The target is a cobalamin-independent methionine synthase MetE C-terminal/archaeal domain-containing protein from a Candidatus Bathyarchaeota archaeon.

Target sequence: MKRTVIGSFPRFAEDLRSAIRAAVDLQLRNGVQIVSDGEQRFDMIRYFKQIPGLEEGHKGLRVGGKIRPMKRVDEFYKIKECGLVKDYLQSLGLSDVKVKISVTGPVTLGVTCAANGVKHYRGILDQDLYRDLSDALSPIIDELLRLGSLVQIDEPGISSGFMEPNRAVKIVNYMISGLSHLPKGFKGLSAHICGNLTKIEGLTSELLKLNVKTLSFAFSGEAGRRNLSAINKELFESSKKSLGIGCASVTARKLAEVDSIERILETAKKAVDKVGLRNVAYFHPDCGLKGASVEVVDAILHRLKVATEKLGRLLNGP

Starting minibinder: MFVELDTDDYEEKRERLREALMEYFEDALEDLFGGGDGEASEFFNEEFLENVVDRLADEILEMLEE

Computed backbone of the complex, before any changes:
């Protein structure tokens, strides 16, 4: 079991290199064991403006033409920024610290961009859009894996219900089928699905068909508490997948609102009890941390560390 | 979801379908937007829902006329 994050952090500095290093420093000093770049450059959608066919529009990124893979995938922002994180870790003597890079999946990327405008394709329901996005994203993910990064596929759009879950899973699995550097058992891939798992009948069962090793879900607060009813030990054992436990709320905007260590411990313990300790891969905040101040993020990660260390002692005790 | 489209007025068909789609997605998107879970809330807001529903309504009506 490892402490990690979902990906995004508040911006730490105007200079991008300095911002990335500060995000890594905050994670390391709070005992995060699998670190992210903090998504310091852009939001989770805007990163993909480099993909031919996607273009900056009035309300954000939109579908401006036929989607094609980048000619030089090594020029993709997140691949360069993965390199910056790895170089920084090496300079600190921490080359063994794993890096996890978040990549927005084809369903979410397609729906959010098509909502802002669609050219070339028939519209937001055109299956060719999602196939072409998958073909464009696959080489990016493959290069991150080749470089030794873990990759988290972010698909909050799947829990929205705009697309049937089985179709959404097929689209993501098509993207994954193009990978040549994926270790056996899909080790190295996770998916983060934000939102309520109970609103769509059978959603968790469909998500467990994703060709990833780990599924990260949110369990904090009233909405997250409902997600406990959507998981059980048999689901994870029969699929041979692991759970990432979101056990610290990310909604706090000031210190007084941050979940107590006891609340985080209780949330984490309930999720462990539901799926069994052997099926747990991660503890992390529920979602990205971009909406909180640096001070609040520091408190969230510190309390996550203390709570999960206490839980580790309780589960490993005499 | 059930929607009556028994009118010849395209704009009325579109509005009925739009309202049904809004109702259908409201709870799922409320949970996604609610609580300010920073990663998703910038994109899955009310404006996003309105834009997606508008496009879905047009696309569904176009498919039905094929």
């Amino acid at each position: 079991m490892k402490r990690t994050v979902i990906g995004s952090f508040p911006r730490f500095a105007e200079d991008l290199r300095s911002a990335i290093r500060a995000a890594v420093d905050l994670q390391l000093r709070n005992g995060v064991q699998i670190v992210s770049d903090g998504e310091q450059r852009f939001d989770m959608i805007r990163y993909f403006k480099q993909i031919p066919g996607l273009e900056e529009g009035h309300k954000g990124l939109r579908v401006g033409g036929k989607i094609r893979p980048m000619k030089r995938v090594d020029e993709f922002y997140k691949i360069k920024e993965c390199g910056l994180v790895k170089d920084y870790l090496q300079s600190l003597g921490l080359s063994d610290v794993k890096v996890k890079i978040s990549v927005t999946g084809p369903v979410t990327l397609g729906v959010t961009c098509a909502a802002n405008g669609v050219k070339h394709y028939r519209g937001i329901l055109d299956q060719d859009l999602y196939r072409d996005l998958s073909d464009a994203l696959s080489p990016i993910i493959d290069e991150l894996l080749r470089l030794g990064s873990l990759v988290q596929i972010d698909e909050p759009g799947i829990s929205s219900g705009f697309m049937e879950p089985n179709r959404a899973v097929k689209i993501v699995n098509y993207m994954i089928s193009g990978l040549s550097h994926l270790p056996k058992g899909f080790k190295g891939l996770s998916a983060h699905i934000c939102g309520n798992l109970t609103k769509i009948e059978g959603l968790t069962s469909e998500l467990l068909k994703l060709n990833v090793k780990t599924l990260s879900f949110a369990f904090s607060g009233e909405a997250g508490r409902r997600n406990l009813s959507a998981i059980n030990k048999e689901l994870f054992e029969s699929s041979k997948k692991s759970l990432g436990i979101g056990c610290a709320s990310v909604t706090a905007r000031k210190l007084a609102e941050v979940d107590s260590i006891e609340r985080i411990l209780e949330t984490a313990k309930k999720a462990v009890d539901k799926v069994g300790l052997r099926n747990v891969a991660y503890f992390h905040p529920d979602c990205g941390l971009k909406g909180a101040s640096v001070e609040v993020v520091d408190a969230i990660l510190h309390r996550l560390k203390v709570a999960t260390e206490k839980l580790g002692r309780l589960l490993n005790g005499p | 979801m059930f929607v009556e489209l028994d009118t010849d007025d395209y704009e009325e068909k579109r509005e009925r379908l739009r309202e049904a789609l809004m109702e259908y997605f409201e709870d799922a998107l409320e949970d996604l937007f609610g609580g300010g879970d920073g990663e998703a809330s910038e994109f899955f807001n009310e404006e996003f829902l309105e834009n997606v529903v508008d496009r879905l309504a047009d696309e569904i009506l176009e498919m039905l006329e094929e």

All structures and changes in binding here are computed, not measured.

## Round 1: L32H and F33W

Together, L32H and F33W appear beneficial to predicted binding. Binder L32 rests against target C194, whereas histidine hydrogen-bonds to target S160, suggesting that this site accommodates a polar ring. Neither residue at binder position 33 keeps hold of the target, so H32 is the likelier contributor. Both mutations enter the reference, the best design so far.

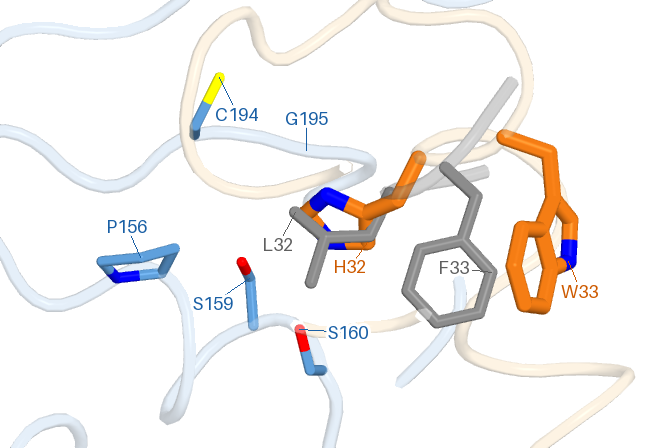
L32H and F33W near target S160 and C194, with old side chains gray, new ones orange and target residues blue. The close-ups each come from a single predicted structure, whose polar contacts are dashed; a bond that most other predictions lack is treated as absent in the text.

## Round 2: G35E and R55F

G35E with R55F seems to hurt predicted binding. Binder R55 hydrogen-bonds to the backbone of target A114; phenylalanine lies against target A115 and V118 but cannot donate that bond. Binder E35 only grazes the target, and the bond from H32 to target S160 disappears. The lost bonds may explain the decline, and the reference stands.

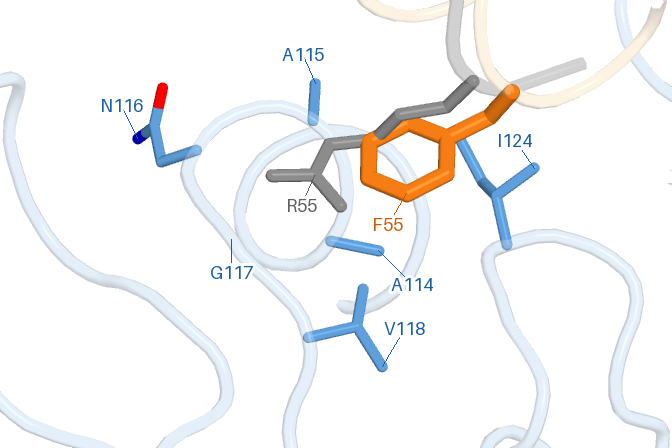
R55F beside target A114, A115, V118 and I124.

## Round 3: G35M and F44Y

With G35M and F44Y in the binder, predicted affinity rises. Methionine reaches target G195 and A223, supplying nonpolar contact that glycine cannot. Tyrosine keeps the ring against target P156 and G157, meets F162 and hydrogen-bonds to T112. Either mutation could be responsible, and both carry forward.

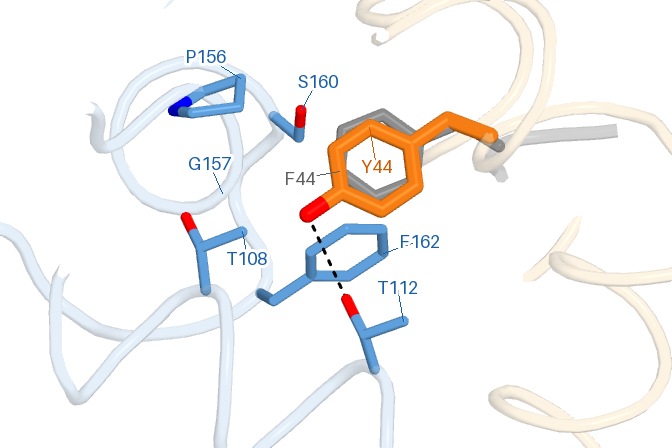
F44Y among target T112, P156, G157 and F162.

## Round 4: F48E

For F48E, predicted binding deteriorates sharply. Binder F48, in helix 3, sits against target T112, A115 and F162. The variant cannot be placed reliably, so its contacts are unknown, but a carboxylate probably suits this largely nonpolar patch poorly. F48 stays.

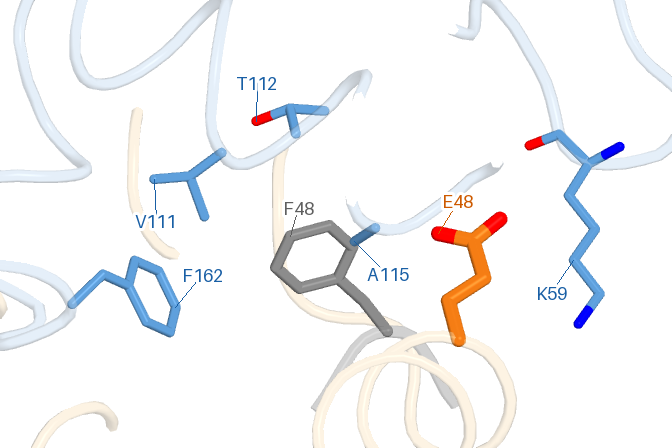
F48E laid onto the earlier pose, near target T112, A115 and F162.

## Round 5: Y44F and E59D

In the modelled complex, the Y44F and E59D variant binds far less favorably than the reference. Binder F44 loses the hydrogen bond to target T112. The shorter D59 retains bonds to the backbone of target I124 and L125 but loses its packing against I124. These modest changes do not readily explain so large a drop. Neither mutation is kept.

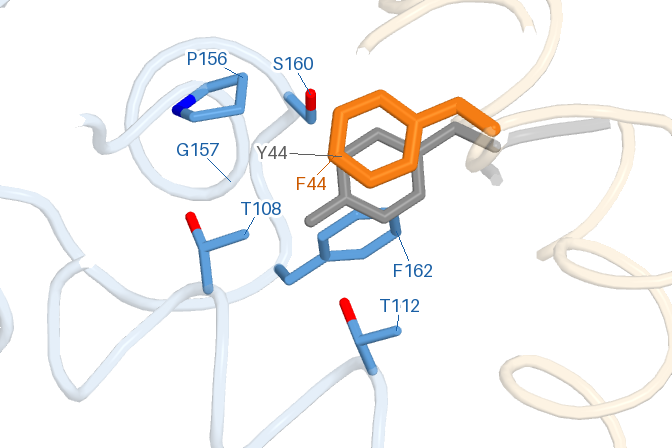
Y44F near target T112, P156 and F162.

## Round 6: A28R, A40V and N51R

Introducing A28R, A40V and N51R gives a predicted improvement in binding. Where alanine hardly reaches, binder R28 lies along target S160 and hydrogen-bonds to the K199 backbone. Binder V40 maintains contact with target P156. Binder R51 bonds to target N116, despite approaching the like-charged K59. Arginine's reach plausibly helps at both sites, and all three mutations join the reference.

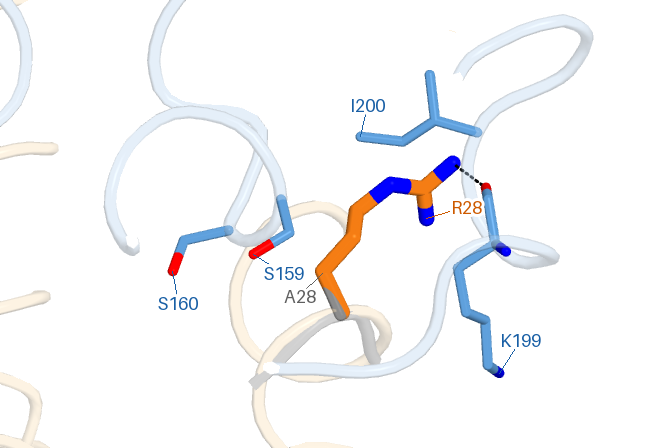
A28R beside target S160, K199 and I200.

## Round 7: G38V

G38V appears beneficial in the prediction. At the start of binder helix 2, valine settles against target G291, which glycine only brushes. Filling the space beside a residue with no side chain seems to outweigh losing the backbone bond from binder G36 to target R253. V38 is retained.

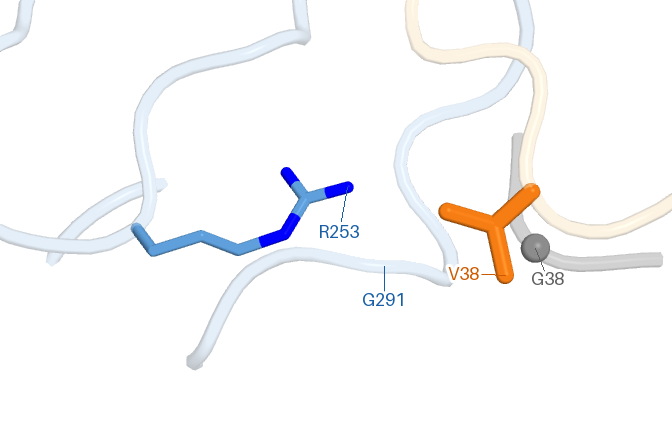
G38V near target G291 and R253.

## Round 8: Y44F and E65D

Y44F with E65D seems neutral for predicted binding. Binder F44 again gives up the bond to target T112 while contacting P156, G157 and F162; position 65 stays out of the interface. The hydroxyl thus looks dispensable, which casts suspicion on E59D in round 5, although the reference has changed since then. Neither mutation is adopted.

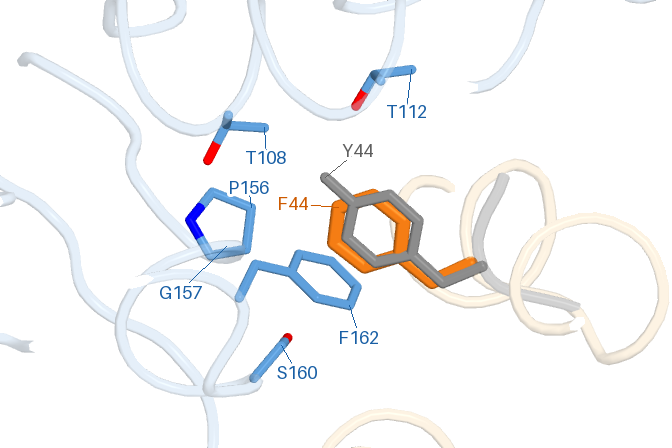
Y44F among target T112, P156, G157 and F162.

## Round 9: D31Y and F43K

When D31Y and F43K go in, predicted affinity falls steeply. Binder D31 hydrogen-bonds to target N196 and forms salt bridges with K199 and R226, while binder F43 lies against target D43 and I45. Neither replacement holds a contact, and the binder shifts position. Losing the charge pairing, the nonpolar contact or both could be the cause. The reference stands.

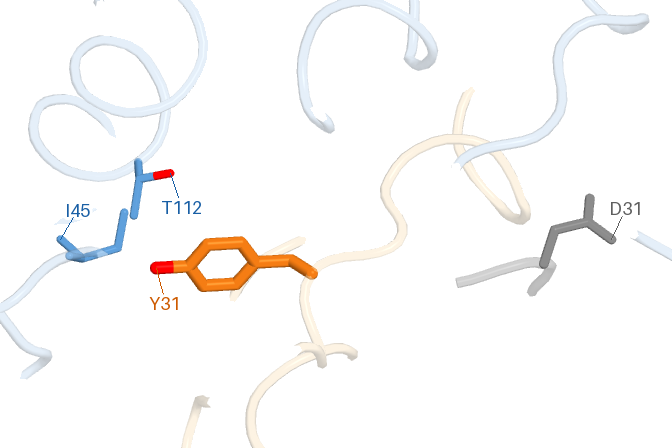
D31Y, with the old binder laid onto the new pose and target I45 and T112 drawn.

## Round 10: G34D and F43I

With G34D and F43I, predicted binding improves. Binder D34 merely skims target A223 and T251. Binder I43 keeps contact with target I45 and exchanges D43 for M44, a more natural partner for a hydrophobic side chain. Binder E39 also gains a hydrogen bond to target S8. The credit cannot be divided, and both mutations carry forward.

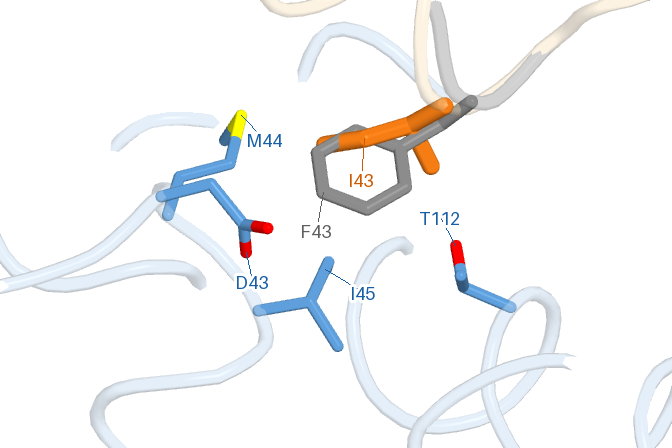
F43I beside target D43, M44 and I45.

## Round 11: E26Q and L29A

The E26Q and L29A variant is modelled to bind about as favorably as the reference. Binder position 26 is uninvolved either way. Alanine loses the contact L29 makes with target S160, which may be minor or offset by a new salt bridge from binder E47 to target K59. Neither mutation is kept.

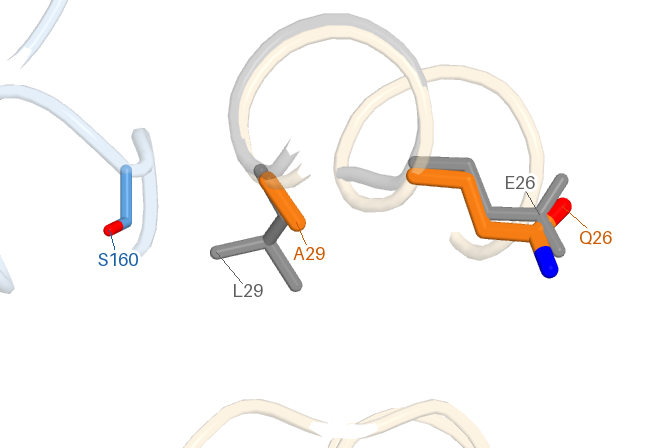
L29A and E26Q, with target S160.

## Round 12: S41Y and Y44L

Introducing S41Y and Y44L brings no clear shift in predicted binding. Binder position 41 engages nothing consistently. Binder L44 leaves target T112 but still meets F162, suggesting that nonpolar bulk suffices here. The reference is unchanged.

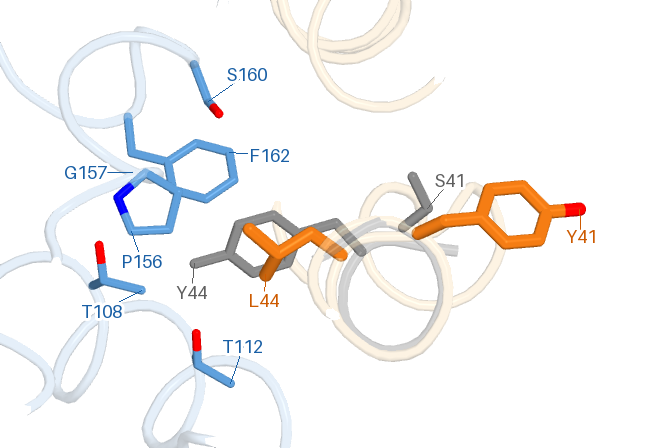
Y44L and S41Y, with target T112, P156 and F162.

## Round 13: F2K and R18Y

F2K and R18Y appear inconsequential for predicted binding. Neither binder position makes lasting contact before or after, which likely explains the tolerance for such different chemistry. Both mutations are set aside.

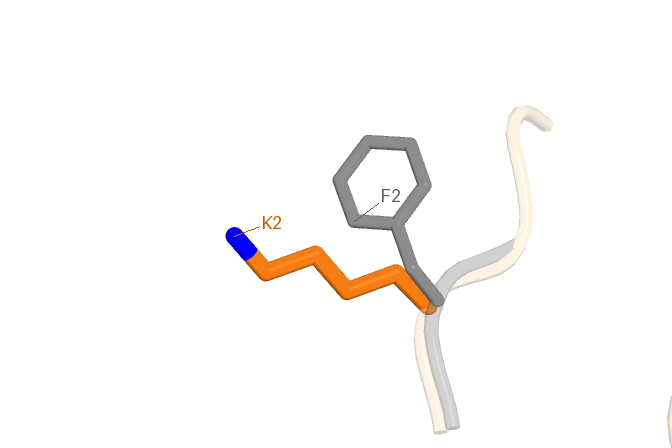
F2K, with no target residue close enough to draw.

## Round 14: Y44L, E47D and M63I

Y44L, E47D and M63I together seem binding-neutral in the model. Binder L44 again keeps only target F162, and position 47 is unengaged. Binder I63 largely withdraws from target L125, hinting that the contact made by M63 is peripheral. None is carried forward.

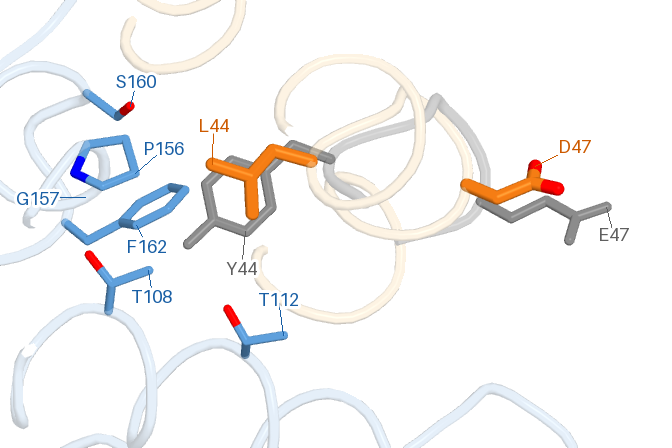
Y44L and E47D, with target T112, P156 and F162.

## Round 15: Y24F

With Y24F in the binder, predicted affinity holds. Both rings lie against target G161, so the hydroxyl apparently adds little. Y24 stays.

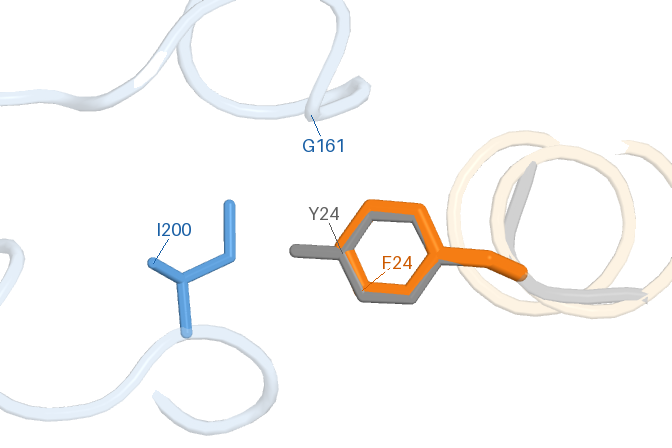
Y24F near target G161 and I200.

## Round 16: F2K, E19T and M22L

For F2K, E19T and M22L, predicted binding holds steady. None of these binder positions engages the target, and small hydrogen-bond changes elsewhere have no evident net effect. The reference stands.

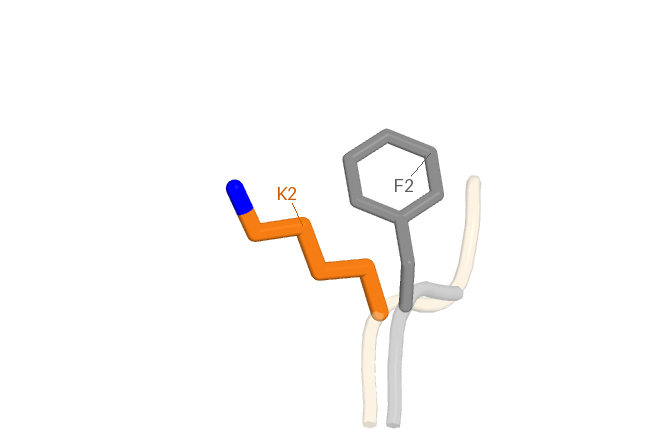
F2K, with no target residue within drawing range.

## What the target favors

The best design comes from round 10 and carries A28R, L32H, F33W, G34D, G35M, G38V, A40V, F43I, F44Y and N51R. It is predicted to bind far better than the start, with a confidently modelled interface.

Final sequence: MFVELDTDDYEEKRERLREALMEYFEDRLEDHWDMGDVEVSEIYNEEFLERVVDRLADEILEMLEE

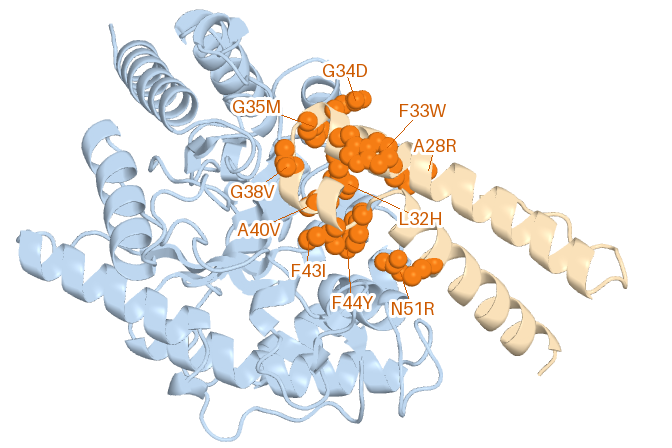
The final complex, with the target pale blue, the binder pale orange and side chains that differ from the start as orange spheres.

The predictions favor a nonpolar center, with binder F48 against target T112, A115 and F162, and a hydrophobic residue at binder 43 beside target M44 and I45. Binder 44 accepts tyrosine, phenylalanine or leucine near target F162. Valine at binder 38 suits target G291 and is the only gain traced to a single mutation; methionine at 35 plausibly helps by covering target G195 and A223.

Around this center, they favor polar side chains with specific partners: binder D31 for target N196 and K199, H32 for S160, and R51 for N116. Long side chains at binder R28, R55 and E59 reach the target backbone at K199, A114–A115 and I124–L125, respectively. These preferences are less certain because they come from combined mutations.

Above all, the predictions argue against glutamate at binder 48. They also discourage replacing D31 with tyrosine, placing lysine at 43, shortening E59 or exchanging R55 for phenylalanine, though none of those changes is tested alone.